The target was large ribosomal subunit protein uL29 from Wolbachia sp. subsp. Drosophila simulans.

Target sequence: MDIADIESRSSQELHEILVNLRKEFVNLVFQKKLGQCNNISRFSLIRKSIARILTTLNKRRREEKNA

Starting antibody Fv, numbered sequentially along each chain: VH: DVQLKQSGPGLVQPSQSLSITCTVSGFSLTDYEIHWVRQSPGKGLEWLGVINSDGDTAYNAAFISRLTISKDNSKSQVFFKMNSLQANDTGIYYCGRLGFLGALAYWGQGTSVTVSS VL: DIQMTQTTSSLSASLGDRVTISCRASQDIGYWLNWYQQKPDGTVKLLIYYSNLLYSGVPSRFSGSGSGTDYSLTISNLEQEDIATYFCQQIYSDTFTFGGGTKLEIK

The two are predicted to dock like this:
Amino acid sequence: MDIADIESRSSQELHEILVNLRKEFVNLVFQKKLGQCNNISRFSLIRKSIARILTTLNKRRREEKNA
Amino acid sequence: DVQLKQSGPGLVQPSQSLSITCTVSGFSLTDYEIHWVRQSPGKGLEWLGVINSDGDTAYNAAFISRLTISKDNSKSQVFFKMNSLQANDTGIYYCGRLGFLGALAYWGQGTSVTVSS
Amino acid sequence: DIQMTQTTSSLSASLGDRVTISCRASQDIGYWLNWYQQKPDGTVKLLIYYSNLLYSGVPSRFSGSGSGTDYSLTISNLEQEDIATYFCQQIYSDTFTFGGGTKLEIK
């Protein structure tokens, strides 16, 4: 079901979400290194969400190339 | 289809323990975390805790001394146990699965719990 | 804990109206704001996540907006089935918290 929700989004919308998540991920990595990260669940959530978006975008790129 | 089915007794005497089993289908507990939320007349919706895909737990500080969440991945079951129940623990208890970007997209049917005086 | 405030506890509107339900966080929550609908029978459904993303299968008359500490749920063209209580939730911190709810009734 989560994949269907992601796949209902345009590639442009997914890229915009991806940019924002990558920024947040970098900030959390720095905060974790400094001992200031207090939301480990959000770290895991962002990492998994980025992976799922990339999987969908890669699937679309493969389908476009084969068309 | 994703489903969360809850079991457990509805009537609990004061000072006793509450046990609820959340049995999931349509997904693996190794891929998704399960959260617990309750709704009570006095406090509305309260987040109680989580067990993540790796089996690590986190609890609302108000409940950490008496709440244990565990799971059995092979049985697709998550176990909720809360000790020392009092009258203000009366309410509806839900398990839920996070979806994309951390929203609770799937909820169990709820377990109504009454703590008799 | 991050406190979530829905100052309007009850709201009445007519069929076809546009209504807006507000939610304020005690600190910046970075778009990590969800909206849920609880029907009178107690069932809870996700409407909006990440402040403004419409969940799959939710009617397009629902929309979310906001940033920082201030967020809103808008329902356009109100229908009878929209009689429910609406809750916001933040997931920015390790302890997720909900607003107190806004009960929507049709005149």

All structures were predicted, and every binding outcome was computed from their interfaces rather than measured.

The first round introduced heavy-chain p.Leu98Asp in CDR-H3, and predicted binding improved. Leucine had made no lasting contact with the target, whereas aspartate formed a salt bridge with target Lys48. Heavy-chain Glu33 also paired with that lysine, and heavy-chain Phe100 reached target Leu14, although light-chain Trp32 lost its contact with target Arg42. Placing a carboxylate beside an exposed positive charge probably accounted for the gain. This design became the reference.

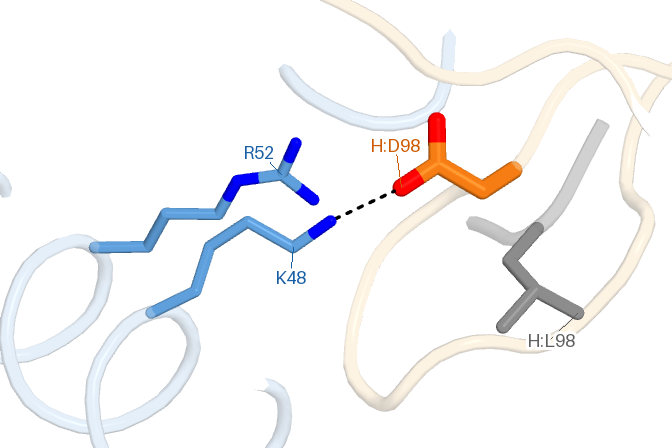
Heavy-chain p.Leu98Asp near target Lys48 and Arg52, with the old side chain in gray, the new one in orange and target residues in blue. Each close-up shows one of several predicted models, with close polar atoms joined by dashes; only those that persist from model to model count as bonds in the text.

Light-chain p.Asp94Asn, in CDR-L3, brought a further predicted gain. Aspartate had hydrogen-bonded to the backbone and side chain of target Ser41. Asparagine kept the backbone bond, added one to the backbone of target Asn38 and rested against target Asn39. An amide can donate as well as accept hydrogen bonds, which may have suited this junction of loop and helix. The mutation joined the reference.

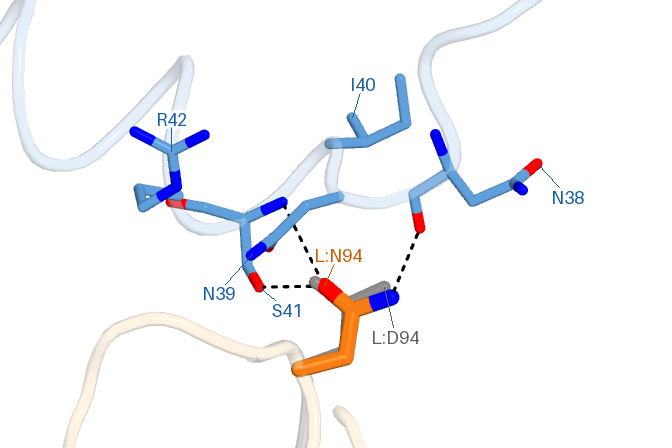
Light-chain p.Asp94Asn beside target residues Asn38 to Arg42.

In round three, the light-chain framework mutation p.Tyr49Glu ranked far worse and was discarded. Tyrosine had lain against target Asp5 and hydrogen-bonded to both Asp5 and Arg9. The variant could not be placed reliably on the target, so its contacts were unknown, but glutamate plausibly sacrificed the ring's packing while bringing a like charge near Asp5.

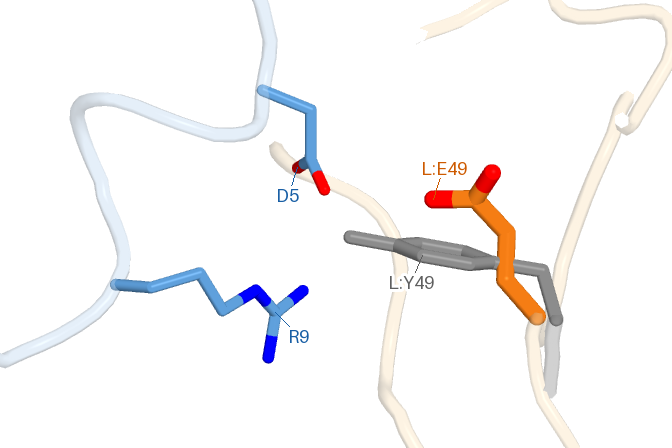
Light-chain p.Tyr49Glu near target Asp5 and Arg9, with the variant overlaid on the earlier pose.

Combining light-chain p.Trp32Tyr in CDR-L1 with light-chain p.Tyr49Trp produced a large predicted loss. In the reference, Trp32 nestled among target Leu21, Glu24, Arg42, Leu45 and Ile46 and hydrogen-bonded to Glu24, while Tyr49 engaged target Asp5 and Arg9. Both positions stayed aromatic, yet no dependable binding arrangement emerged. This round could not apportion the loss, and neither mutation was kept.

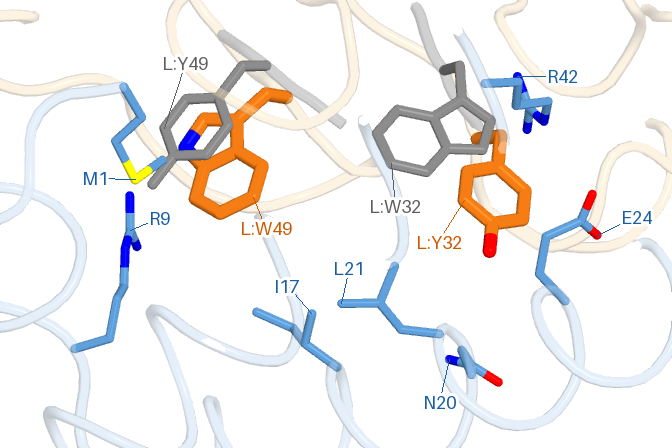
Light-chain p.Trp32Tyr and p.Tyr49Trp, with target residues including Arg9, Leu21, Glu24 and Arg42.

Predicted binding was essentially unchanged by light-chain p.Tyr92Phe in CDR-L3. Phenylalanine preserved the backbone hydrogen bonds to target Asn39 and Arg42 and the packing against Arg42, but lacked the hydroxyl's bond to that arginine. Nearby, the backbone of light-chain Ile91 gained a bond to Arg42, and light-chain Asn94 lost its bond to the target Ser41 backbone. The hydroxyl thus appeared dispensable, though the reference retained tyrosine.

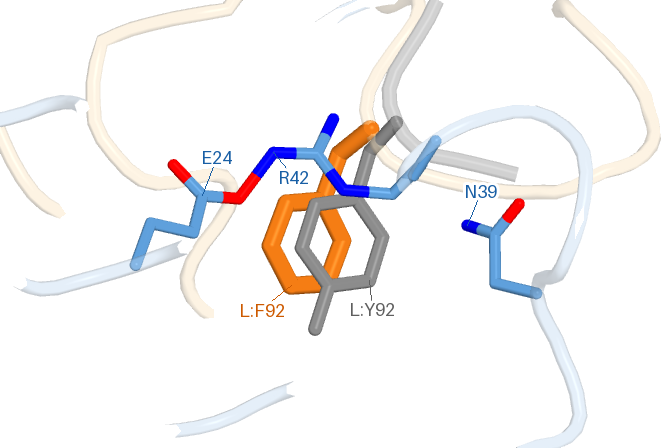
Light-chain p.Tyr92Phe with target Glu24, Asn39 and Arg42.

Round six paired light-chain p.Trp32Lys with light-chain p.Leu54Gln in CDR-L2, and was expected to reduce affinity sharply. Of tryptophan's partners, lysine touched only target Glu24, while glutamine kept leucine's backbone hydrogen bond to target Arg9. The binder shifted: heavy-chain Ser53 and Asp54 replaced Glu33 and Asp98 at target Lys48, heavy-chain Asn52 met target Ser41, and heavy-chain Phe100 left target Leu14. Lost hydrophobic packing was a likely cause, although the mutations were not separated. The pair was rejected.

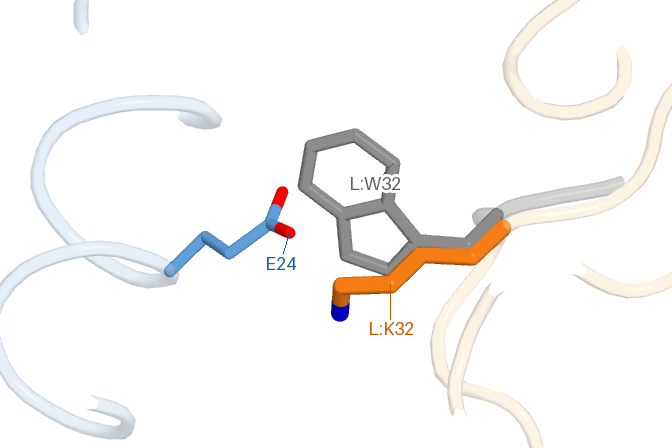
Light-chain p.Trp32Lys beside target Glu24, with the old binder overlaid on the new pose.

Tested alone, light-chain p.Leu54Tyr ranked worse and was not adopted. The hydrogen bond to target Arg9 survived, as it came from the backbone, and the ring found no new partner. Light-chain Asn94 lost its bond to the target Ser41 backbone, but that had happened without penalty in round five, so the contacts left this result unexplained.

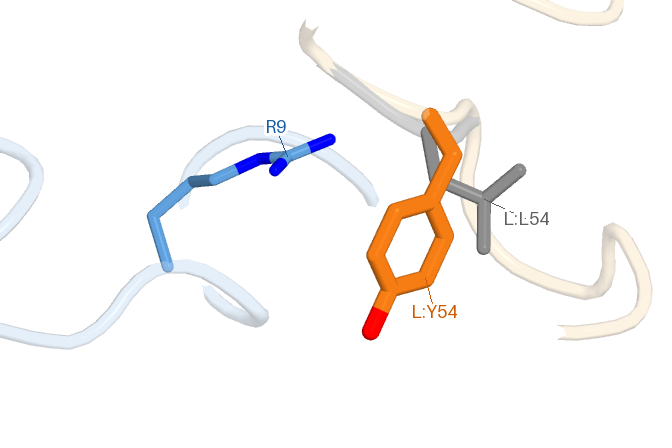
Light-chain p.Leu54Tyr near target Arg9.

With light-chain p.Gly30Asp in CDR-L1, predicted binding was greatly reduced. Glycine had only grazed target Glu24, and the variant yielded no trustworthy complex. Aspartate may have been repelled by that glutamate or disturbed the loop carrying light-chain Trp32. Glycine was retained.

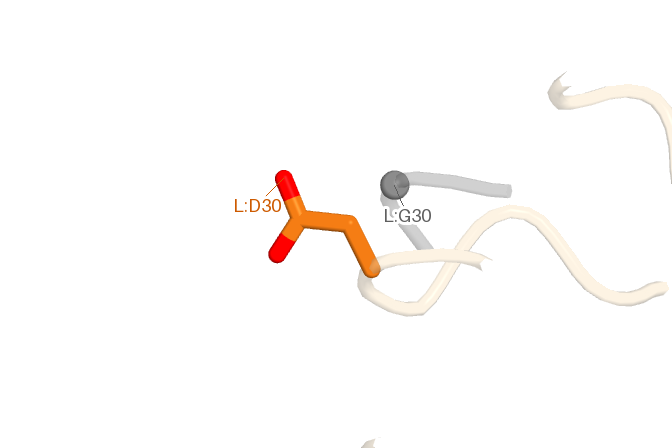
Light-chain p.Gly30Asp, with no target residue close enough to be drawn.

Round nine applied light-chain p.Trp32Tyr by itself, and it ranked far below the reference. The modelling again failed to settle on a binding arrangement. Tyrosine's smaller ring presumably could not reproduce the indole's coverage of target Leu21, Leu45 and Ile46 together with its hydrogen bond to Glu24. This discarded mutation was sufficient to explain the loss in round four, leaving the effect of p.Tyr49Trp unresolved.

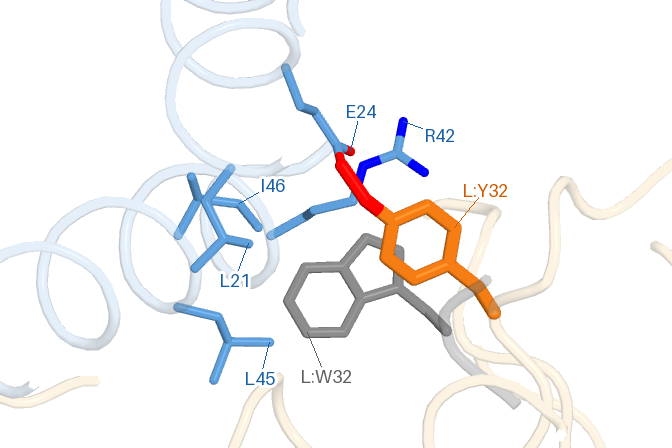
Light-chain p.Trp32Tyr among target Leu21, Glu24, Arg42, Leu45 and Ile46.

A large predicted loss followed heavy-chain p.Leu101Ile in CDR-H3 combined with light-chain p.Tyr49Asp. Leucine had contacted target Ile17 and Leu21, and tyrosine had bridged target Asp5 and Arg9; the variant's placement was too uncertain to assign contacts. An acid at position 49 echoed round three, but isoleucine's different branching could also have contributed. Both were dropped.

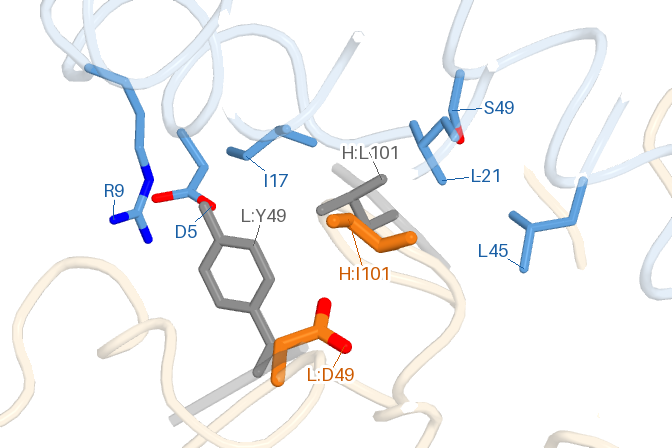
Heavy-chain p.Leu101Ile and light-chain p.Tyr49Asp, with target residues including Asp5, Arg9, Ile17 and Leu21.

The adjacent CDR-L2 mutations, light-chain p.Leu53Met and p.Leu54Asp, were together expected to reduce affinity. Methionine kept leucine's contact with target Ile17 and extended to target Arg9, while aspartate added a salt bridge to the existing backbone bond with Arg9. Light-chain Asn94 again released the target Ser41 backbone. These contacts did not readily explain the loss, which showed that an extra salt bridge need not improve a prediction. The reference stood.

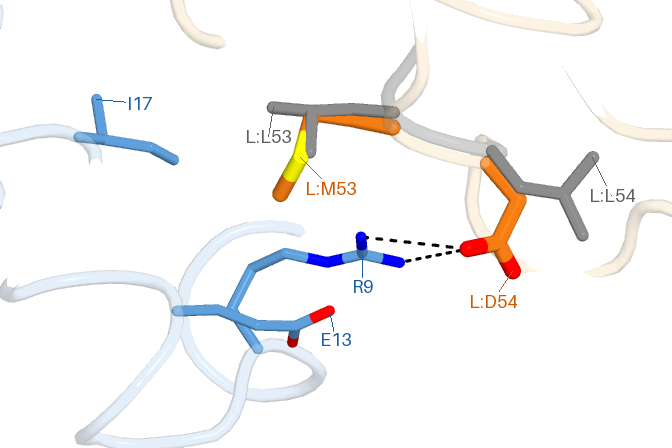
Light-chain p.Leu53Met and p.Leu54Asp with target Arg9, Glu13 and Ile17.

In round twelve, light-chain p.Tyr55Arg in CDR-L2 together with light-chain p.Phe96Trp in CDR-L3 ranked better. Tyrosine had rested on target Asp5, whereas arginine only brushed Asp5 and Arg9. Neither residue at position 96 contacted the target consistently, and light-chain Leu53 gained packing against target Arg9. Positive charge near target Asp2 and Asp5, or firmer packing within the Fv, might have helped, but neither mutation could be credited individually. Both entered the reference.

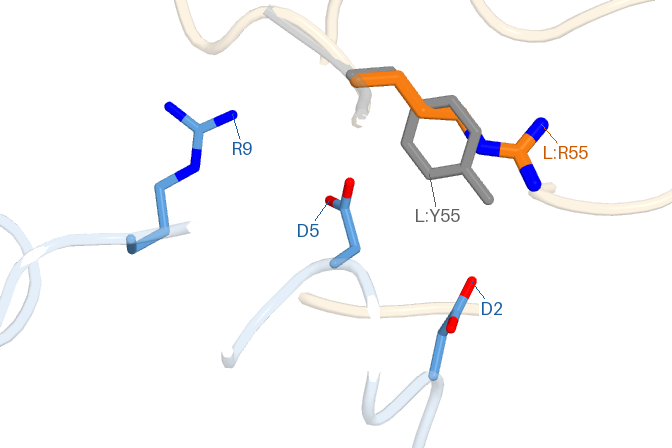
Light-chain p.Tyr55Arg near target Asp2, Asp5 and Arg9.

Light-chain p.Ser56Tyr, also in CDR-L2, left predicted binding about the same. The backbone hydrogen bond to target Asp5 persisted, but the side chain traded serine's contact with Asp5 for target Ile3 and Ser8, and heavy-chain Phe100 came against Asp5. The position seemed to tolerate bulk without rewarding it, and serine remained.

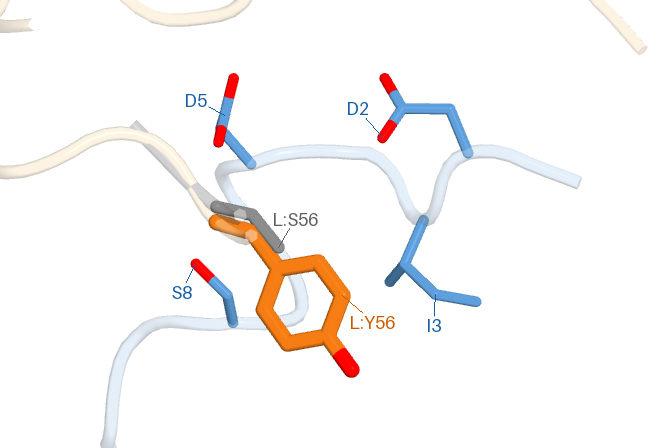
Light-chain p.Ser56Tyr with target Asp2, Ile3, Asp5 and Ser8.

Heavy-chain p.Gly102Phe in CDR-H3 ranked far worse and was set aside. Glycine had made only marginal contact with target Leu45, and phenylalanine gave no reliably positioned complex. Although the neighbouring surface was hydrophobic, there may have been no room for a ring, or the loop may have needed glycine's flexibility.

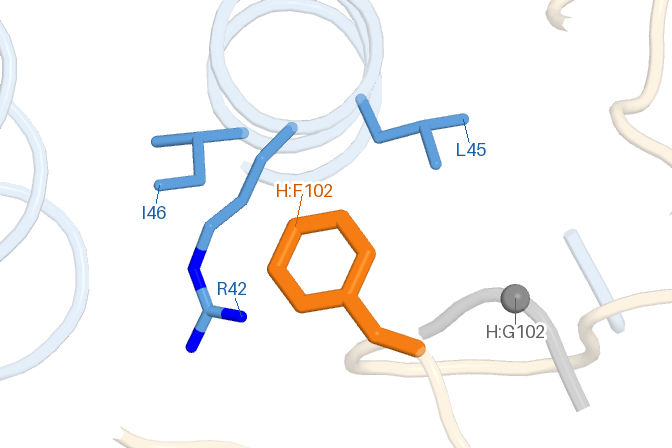
Heavy-chain p.Gly102Phe near target Arg42, Leu45 and Ile46.

Predicted binding fell steeply with light-chain p.Trp32Ser, which was likewise rejected. Serine hydrogen-bonded to target Glu24 and Arg42 but provided none of tryptophan's packing. Light-chain Tyr50 gained contacts with target Asn20 and Glu24, and light-chain Leu53 with target Ile17. Meanwhile, heavy-chain Asp98, Phe100 and Leu101 parted from target Lys48, Leu14 and Ile17, respectively. As with tyrosine and lysine, polar groups apparently could not replace the broad indole surface.

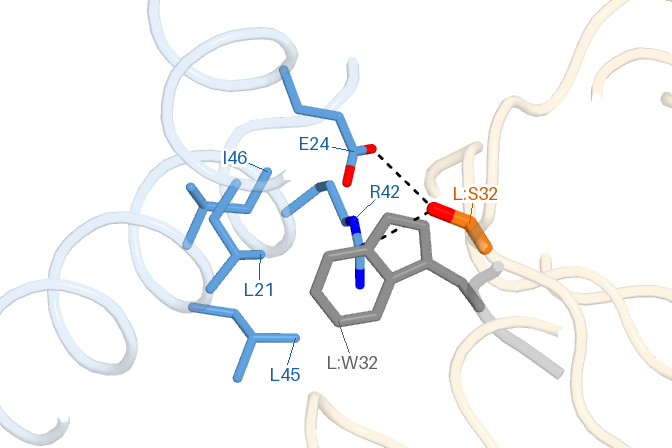
Light-chain p.Trp32Ser among target Leu21, Glu24, Arg42, Leu45 and Ile46.

Heavy-chain p.Gly102Gln resulted in a large predicted loss and was not retained. Glutamine lay more fully against target Leu45 than glycine had, and light-chain Leu53 reached target Ile17. However, heavy-chain Asp98 lost its salt bridge to target Lys48, and heavy-chain Phe100 and Leu101 left target Leu14 and Ile17. Together with the phenylalanine result, this suggested that a sizeable side chain here, whether polar or not, displaced CDR-H3.

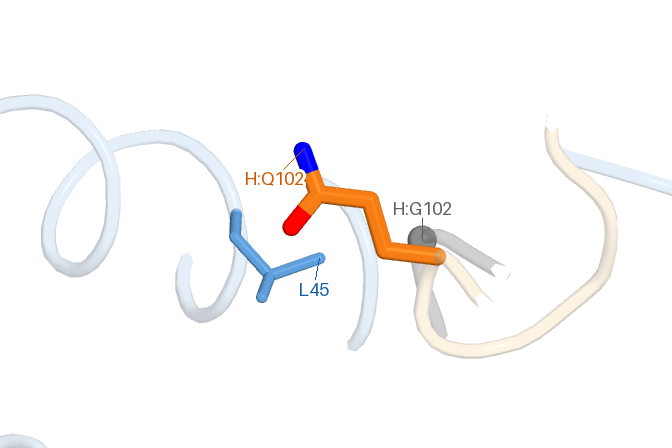
Heavy-chain p.Gly102Gln beside target Leu45.

The best design was therefore the reference established in round twelve, carrying heavy-chain p.Leu98Asp and light-chain p.Asp94Asn, p.Tyr55Arg and p.Phe96Trp. It ranked far better than the start, and its interface was predicted with moderate confidence.

Final sequence: VH: DVQLKQSGPGLVQPSQSLSITCTVSGFSLTDYEIHWVRQSPGKGLEWLGVINSDGDTAYNAAFISRLTISKDNSKSQVFFKMNSLQANDTGIYYCGRDGFLGALAYWGQGTSVTVSS VL: DIQMTQTTSSLSASLGDRVTISCRASQDIGYWLNWYQQKPDGTVKLLIYYSNLLRSGVPSRFSGSGSGTDYSLTISNLEQEDIATYFCQQIYSNTWTFGGGTKLEIK

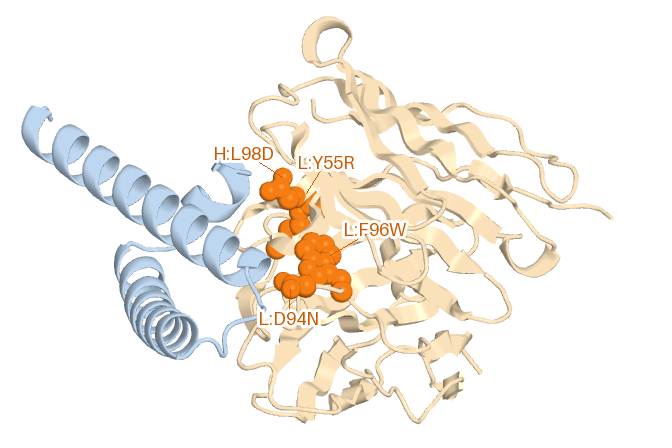
The final complex, with the target in pale blue, the binder in pale orange and side chains differing from the start as orange spheres.

Overall, the predictions favoured hydrophobic coverage of the target's helices, bordered by matched polar groups. Light-chain Trp32 covered target Leu21, Leu45 and Ile46 while bonding to Glu24, and no tested replacement approached it. Heavy-chain Phe100 and Leu101 extended this coverage to target Ile6, Leu14, Ile17 and Ile53. At the margins, the models preferred an acid at heavy-chain 98 for target Lys48, an amide at light-chain 94 for target Asn39 and Ser41, and tyrosine at light-chain 49 for target Asp5 and Arg9. Either tyrosine or phenylalanine served at light-chain 92 against target Arg42. Heavy-chain Arg97 and Tyr106 engaged target Asp2, though neither was varied, and light-chain Arg55 and Trp96 were supported only as a pair.

The predictions argued against acids at light-chain 30 or 49, bulky replacements for heavy-chain Gly102, and the tested changes to light-chain Leu54. New local contacts were not favoured when they came at the expense of the Trp32 packing or the seating of CDR-H3.